Student: How does an antibody grip a patch made mostly of loops, where greasy methionines and prolines lie among polar groups that need partners when buried? That is the problem on our target, azurin iso-2.

The target sequence: ASCETTVTSGDTMTYSTRSISVPASCAEFTVNFEHKGHMPKTGMGHNWVLAKSADVGDVAKEGAHAGADNNFVTPGDKRVIAFTPIIGGGEKTSVKFKVSALSKDEAYTYFCSYPGHFSMMRGTLKLEE

The starting antibody Fv: VH: QVQLVQSGAEVKKPGSSVKVSCKASGYTFIFYAVSWVRQAPGQGLEYLGIIFPVMGYTNYNEKFKGRVTITADKSTSTAYMELSSLRSEDTAVYYCARQVFLVSPDSSGIDVWGQGTMVTVSS VL: DVVMTQSPLSLPVTLGQPASISCRSSQSLLHSDGNTLLYWFQQRPGQSPRRLIYKASNRDSGVPDRFSGSGSGTDFTLKISRVEAEDVGVYYCMQELELPYTFGQGTKLEIK

Modelled complex:
Amino acid sequence: ASCETTVTSGDTMTYSTRSISVPASCAEFTVNFEHKGHMPKTGMGHNWVLAKSADVGDVAKEGAHAGADNNFVTPGDKRVIAFTPIIGGGEKTSVKFKVSALSKDEAYTYFCSYPGHFSMMRGTLKLEE
Amino acid sequence: QVQLVQSGAEVKKPGSSVKVSCKASGYTFIFYAVSWVRQAPGQGLEYLGIIFPVMGYTNYNEKFKGRVTITADKSTSTAYMELSSLRSEDTAVYYCARQVFLVSPDSSGIDVWGQGTMVTVSS
Amino acid sequence: DVVMTQSPLSLPVTLGQPASISCRSSQSLLHSDGNTLLYWFQQRPGQSPRRLIYKASNRDSGVPDRFSGSGSGTDFTLKISRVEAEDVGVYYCMQELELPYTFGQGTKLEIK
């Protein structure tokens, strides 16, 4: 099992996958995030933000108020396990997080925090053996 | 209820400019883009351009090359379209419309239109 | 720019009879995400346009089931199974694959 994955997005509010499995054998997990579209981040910007599923609504709502300079993620938000910056078409980024931050008994959601995207642009993340 | 309410009709001389406003209500303005479309009398629909209010990105139909400017004021939930160097052929009804880029069956494409603003350019 | 071509441009129809409007695009409207980005709008006399069909075949909320959209790639059709008096107006197809978005010329539907 790989300790990294690649997630792509484009000029719509979609990710390339709806689910990510994180092997429990990984000390750290890497998400490589790519924007395959042509629109700049100012028009169709996307990021990859990970939180407990129960927290996503509040994280996204508060992140919208944090503004674009903060990638629509509230600085220091302890509910955010990992996040990437906002990227636009043709751009790539990555984030790494400790697998010890995850529990097998907890539900996790990754989503785009760009205002208006989070309700449709999301997926599940799960810790697996 | 989602509404787009546009400013009133305008009569302009050739060479001048017009700025049409489009006030949005009933939804979160920054979650959607605004498109502008015009229709000359007895003619079809012609796309002018689009603005994404969150960060202000615009894209214009090259046909209007340098004459059209689209802006948005997030604090008032209002989009604006300004057309400069007016000609008699710019006489048209100008529409704003809410533009959606979601995958949802109910939220795709242009879904709500303003009532239109008649701009008459007379020499 | 993607060119959208409608036919016929004028469509007189007897009440209760079917109507069919064709729309062709200069390139495929199939997006890499699997969606076909073709839309149909109705403009009744004196009114703003109204969305009828989104993504080629999906009827918008509140649109009567006598309206249906079909087609893929470059060839699309809007059908009205039984024309009613309120269907008078101009019908436009529109592509949203590439900016600037473009419309067909419009088809004027009239009751004869």

Tutor: It has to match both shape and polarity. Every structure and change in binding we discuss is computed, not measured. H: and L: mark the antibody's heavy and light chains, each numbered sequentially; residues without a prefix are the target's.

Initially, H:Phe31 lies against Pro115 and Gly116. H:Phe52, H:Val54, H:Met55 and H:Tyr57 cover the area around Thr42 and Tyr114, while H:Phe101 and H:Leu102 meet the methionines.

Student: How would you characterise the effect of H:M55E?

Tutor: Favourable: predicted binding improves. Methionine rests against Thr42, Ala68 and Tyr114. Glutamate still reaches Thr42 and Ala68 but hydrogen-bonds to Tyr114, whose hydroxyl probably suits a carboxylate. Light-chain contacts also appear at Gly10, Asp11 and Lys36. This becomes the parent, the design on which further substitutions are made.

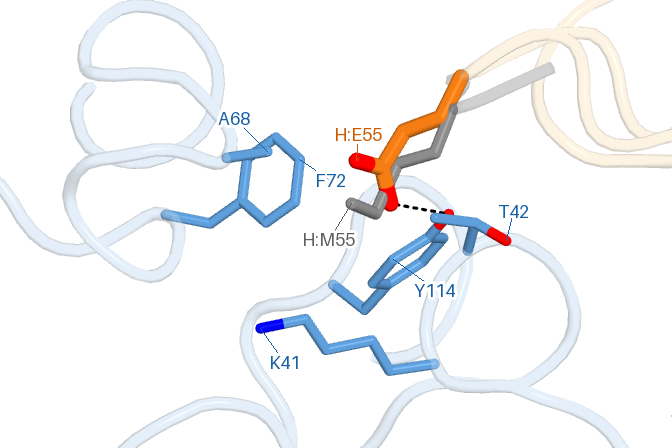
H:M55E near Thr42, Ala68 and Tyr114, with the old side chain gray, the new one orange and target residues blue. Here and below, any dashes link polar atoms that lie close in one sampled model; some don't hold up in repeat predictions, and the text doesn't count them.

Student: Give me a call on H:F31A: keep, cut or indifferent?

Tutor: Indifferent; predicted binding is about flat, so the parent stays. Alanine retains Gly116 but loses Pro115. Neighbouring H:Ile30 now touches both, which may make up for the missing ring.

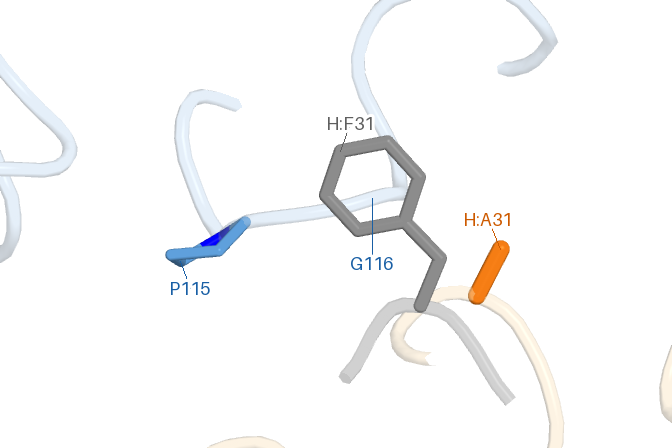
H:F31A beside Pro115 and Gly116.

Student: Suppose someone swaps in H:F101Y. Is that an upgrade?

Tutor: No, a large predicted downgrade. Phenylalanine nestles against Met39 and Met44, with a backbone hydrogen bond to Met13. With tyrosine, the antibody cannot be placed reliably, so its contacts are unknown. The methionine surface may have no room or partner for the added hydroxyl.

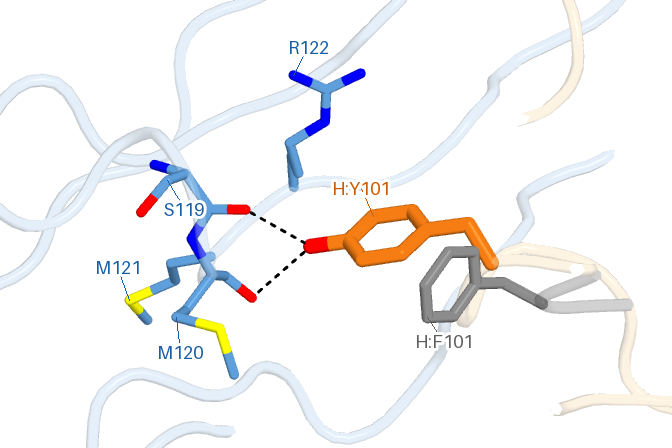
H:F101Y, with the old binder laid onto the new pose, near Ser119, Met120, Met121 and Arg122.

Student: What is the effect of H:L102G + L:H31D + L:E98Q?

Tutor: Favourable: computed binding improves, and this becomes the parent. H:Gly102 gives up leucine's packing against Met13 and Met120, but its backbone and that of H:Val103 hydrogen-bond to the Thr12 backbone. H:Ser104 reaches Met120 and H:Val54 reaches Phe72, while H:Phe101 loses its bond to Met13.

L:Asp31 only grazes Thr12, where histidine engages Gly10 and Asp11, and L:Gln98 drops glutamate's contact with His38. Glycine's flexibility may let the heavy-chain loop settle differently, but this step cannot assign credit to any one substitution.

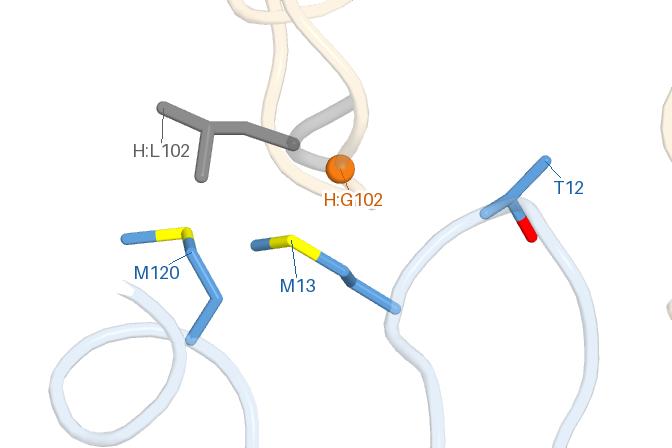
H:L102G with Thr12, Met13 and Met120.

Student: Keep, cut or indifferent on H:A33P?

Tutor: Indifferent; modelled binding hardly moves, and the parent stays. Neither residue holds a contact with the target. Elsewhere, H:Val103 and H:Pro105 take over Met120 from H:Ser104, and H:Val103 lets go of Thr12 and Thr14.

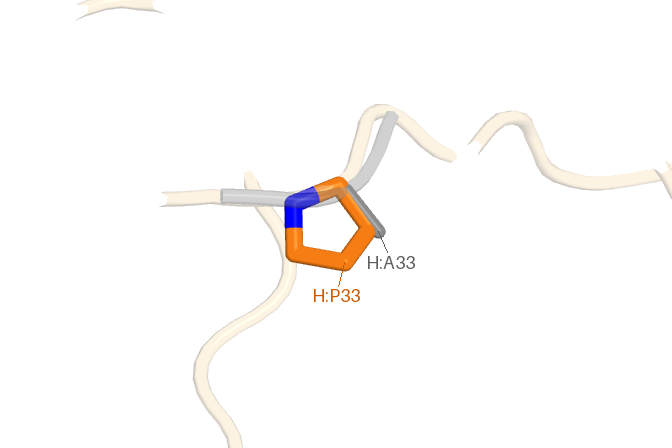
H:A33P, with no target residue close enough to draw.

Student: Would H:Q99V be an upgrade?

Tutor: No, a predicted downgrade. Neither side chain steadily touches the target, so the effect is presumably indirect. H:Phe101 regains its Met13 bond, but H:Val54 loses Phe72, H:Glu55 loses Ala68 and H:Val103 loses its Thr12 bond.

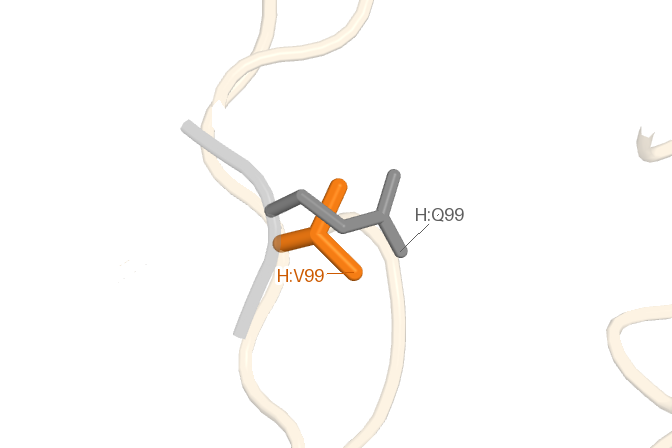
H:Q99V, with no target residue in drawing range.

Student: Characterise H:V100S for me.

Tutor: Slightly favourable in the prediction, and it becomes the parent. Neither valine nor serine makes a lasting target contact. The backbone bond from H:Phe101 to Met13 returns, while H:Val54, H:Val103 and H:Ser104 lose their holds on Phe72, Thr12 and Met120, respectively. That exchange does not clearly explain the small gain.

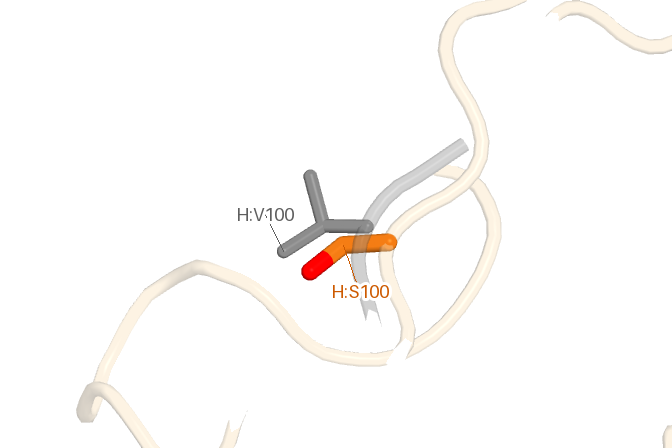
H:V100S, with no target residue near enough to show.

Student: What is your call on H:E55T?

Tutor: Cut; predicted binding worsens. Threonine touches Thr42 and hydrogen-bonds to its backbone, but seems too short to reach Ala68 and Tyr114 as glutamate does. The new bond apparently cannot repay those losses.

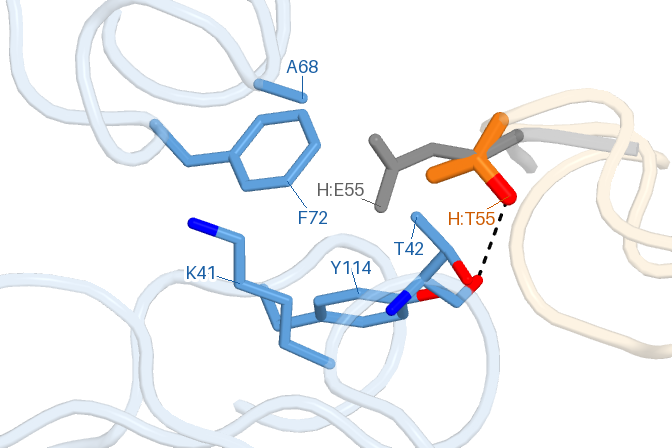
H:E55T near Thr42, Ala68 and Tyr114.

Student: Suppose we take H:E55Y + H:Y57H + L:L97N. An upgrade?

Tutor: No, a large computed downgrade. H:Tyr55 lies against Thr42, Ala68, Phe72 and Tyr114 but lacks glutamate's hydrogen bond. H:His57 keeps Pro40 and Thr42, adding a bond to the latter, but loses Gly43. L:Asn97 brushes His38, where leucine has no stable contact. Losing the Tyr114 bond may contribute, though the blame cannot be divided.

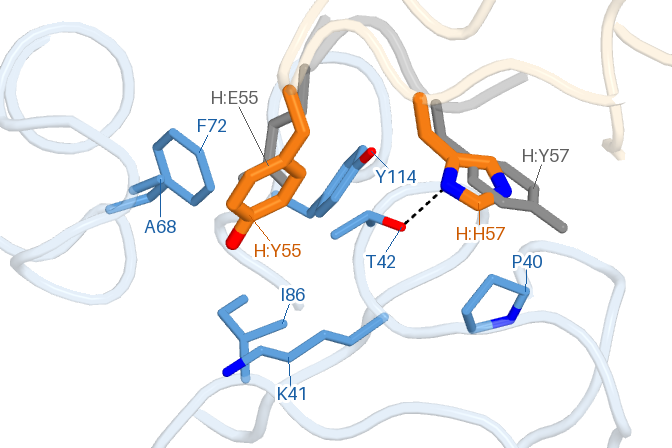
H:E55Y + H:Y57H with Pro40, Thr42, Ala68, Phe72 and Tyr114.

Student: How does H:E55H affect binding?

Tutor: Very unfavourably: predicted binding suffers greatly. Histidine touches the same residues as glutamate, yet makes no hydrogen bond to Tyr114. Nearby, H:Phe52 loses Met39 and H:Tyr57 loses Gly43. This suggests that merely occupying the space is insufficient, and that this ring disturbs its neighbours.

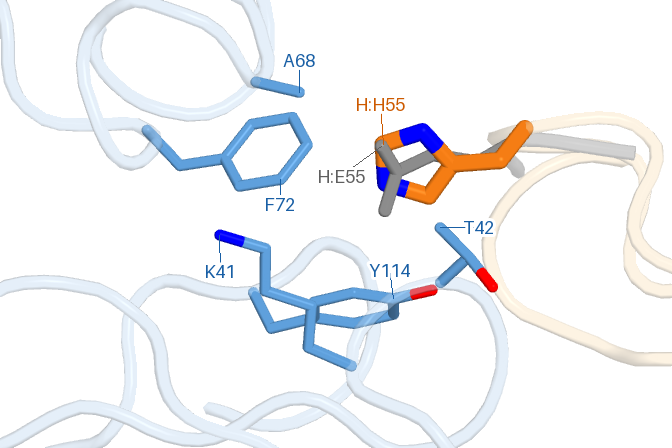
H:E55H beside Thr42, Ala68 and Tyr114.

Student: And L:L97M: keep, cut or indifferent?

Tutor: Indifferent; expected binding is flat, so leucine stays. Neither hydrophobic side chain settles on the target. New hydrogen bonds from the H:Val103 backbone to Ser119 and from L:Asp33 to Thr14 bring no clear benefit.

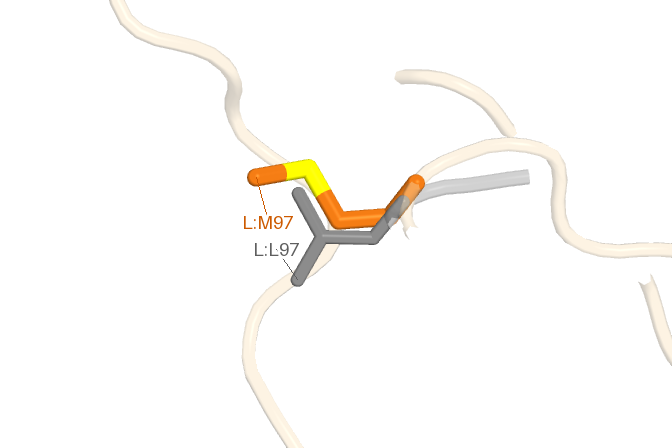
L:L97M, with no target residue close enough to draw.

Student: Would the reversal H:G102L be an upgrade?

Tutor: No, more of a wash in the prediction, and glycine stays. Leucine restores packing against Met13 and Met120, where glycine only skims Met13. However, H:Phe101 loses its backbone bond and H:Phe31 loses Pro115, so gains and losses may cancel. In this parent, glycine itself offers no evident advantage.

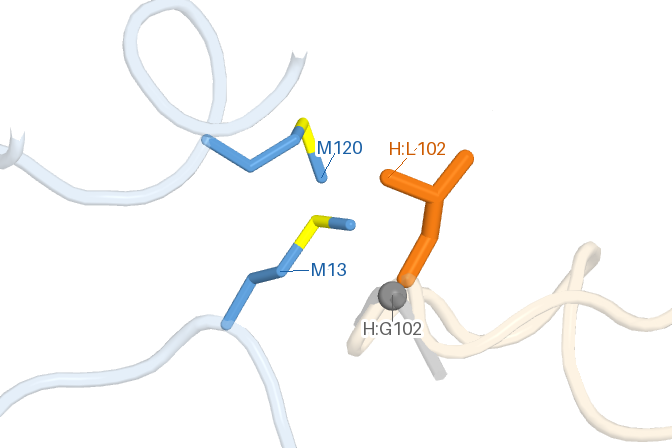
H:G102L with Met13 and Met120.

Student: How would you describe the effect of H:S104M?

Tutor: Neutral: computed binding is essentially unaltered, and serine stays. Both residues only graze Met120, so the longer, greasier side chain finds little extra to hold.

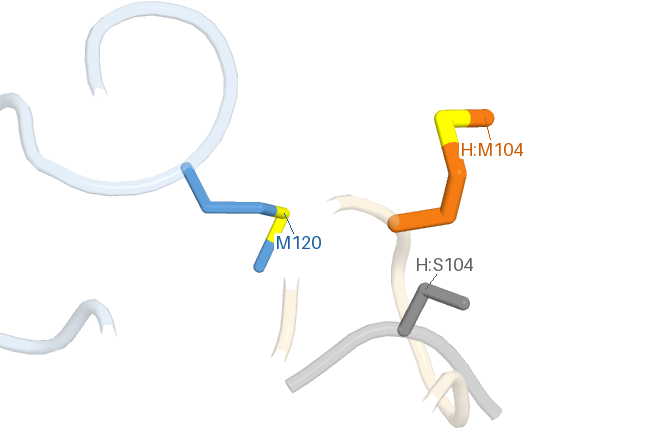
H:S104M beside Met120.

Student: Your call on H:F101V?

Tutor: Cut; predicted binding worsens sharply. Valine keeps Met44 but loses Met39 and the backbone bond to Met13, and H:Glu55 loses its packing against Tyr114. A small branched side chain probably cannot span the methionines as a flat aromatic ring does.

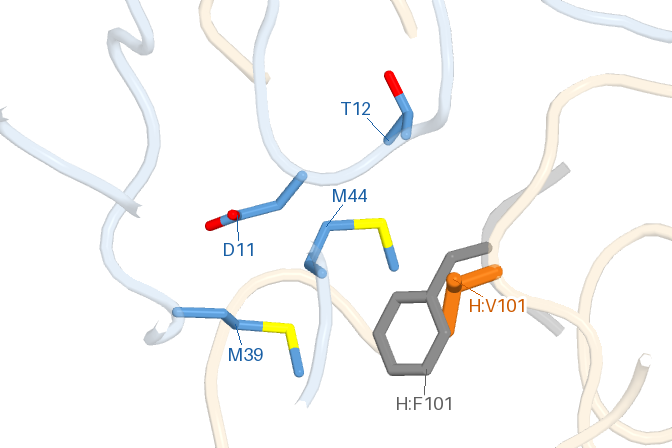
H:F101V with Asp11, Thr12, Met39 and Met44.

Student: Is H:Q99V + H:V103A + L:D60A an upgrade?

Tutor: No, a predicted wash, so the parent stays. H:Ala103 trades valine's Thr14 contact for glancing touches on Met13, Ser119 and Met120. The other positions have no steady contact before or after. H:Q99V alone is unfavourable in the earlier step, but both the parent and the accompanying substitutions differ here, so we cannot say what offsets it.

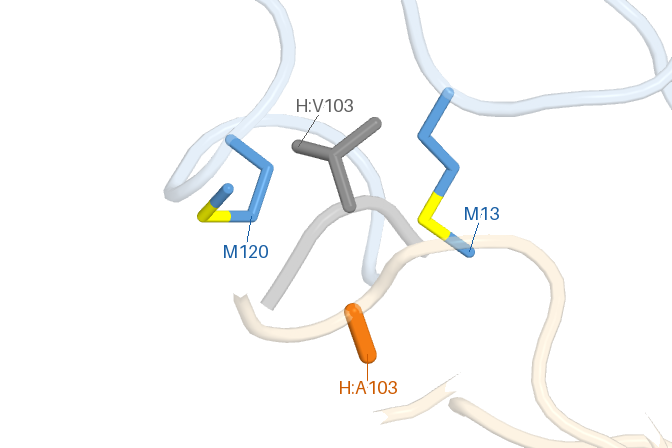
H:V103A near Met13 and Met120, with the old binder laid onto the new pose.

Student: What does L:Y101L do to binding?

Tutor: It is neutral in the model and is not carried forward. Tyrosine only brushes Met39, and leucine makes no lasting contact, so there seems to be little to lose.

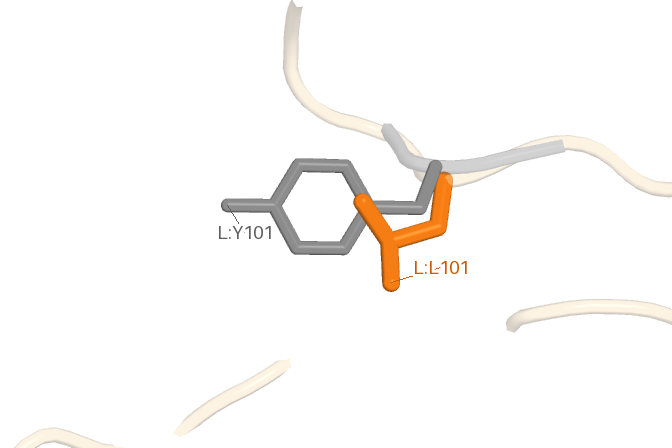
L:Y101L, with the old binder laid onto the new pose and no target residue close enough to draw.

Student: Keep, cut or indifferent on H:E55W?

Tutor: Indifferent; predicted binding is about level, so glutamate stays. Tryptophan loses the hydrogen bond but still covers Thr42, Ala68 and Tyr114, and extends to Lys41, Phe72 and Ile86. Its broad surface plausibly compensates in a way that histidine's smaller ring cannot.

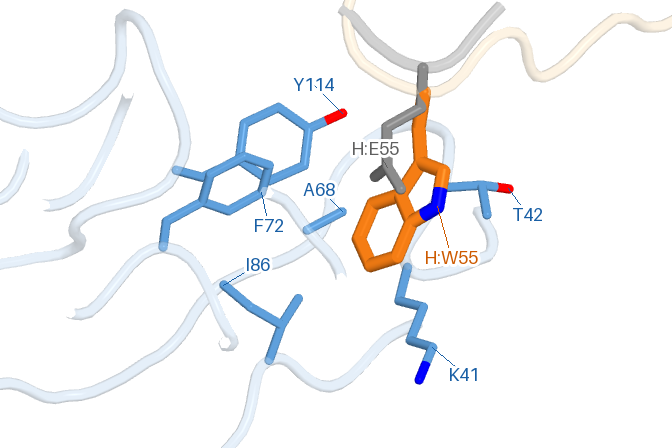
H:E55W among Lys41, Thr42, Ala68, Phe72, Ile86 and Tyr114.

Student: Which design comes out best overall?

Tutor: The one carrying H:M55E + H:V100S + H:L102G + L:H31D + L:E98Q. Its predicted binding is far better than that of the starting design, and its interface is modelled with confidence.

Its sequence: VH: QVQLVQSGAEVKKPGSSVKVSCKASGYTFIFYAVSWVRQAPGQGLEYLGIIFPVEGYTNYNEKFKGRVTITADKSTSTAYMELSSLRSEDTAVYYCARQSFGVSPDSSGIDVWGQGTMVTVSS VL: DVVMTQSPLSLPVTLGQPASISCRSSQSLLDSDGNTLLYWFQQRPGQSPRRLIYKASNRDSGVPDRFSGSGSGTDFTLKISRVEAEDVGVYYCMQELQLPYTFGQGTKLEIK

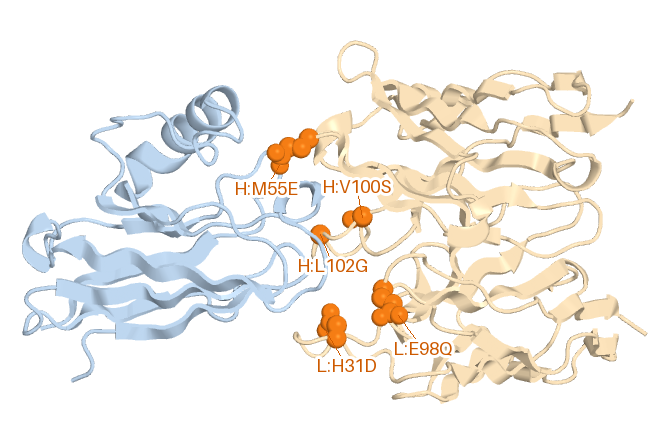
The final complex, with the target pale blue, the binder pale orange and side chains that differ from the start as orange spheres.

Student: So what does this target want from a binder?

Tutor: The predictions favour hydrophobic packing with well-placed hydrogen bonds, mostly from the heavy chain. They favour H:Phe101 across Met39 and Met44, its backbone paired with Met13. They also favour H:Glu55, long enough to lie along Thr42 and Ala68 and bond to Tyr114; of the alternatives tried, only broadly packing tryptophan matches it.

Around these, aromatic H:Phe52 and H:Tyr57 cover Met39, Pro40, Thr42 and Gly43, H:Val54 meets Tyr114 and Pro115, and L:Asp33 bonds to Thr12, though none is varied alone. H:Phe31, H:Gly102 and H:Ser104 tolerate the changes in size tried. Positions without target contacts, such as H:Gln99 and H:Ser100, can still matter.

The predictions argue against adding a hydroxyl to H:Phe101 or shrinking it to valine, and against replacing H:Glu55 with a residue that gives up the Tyr114 bond without gaining much broader packing.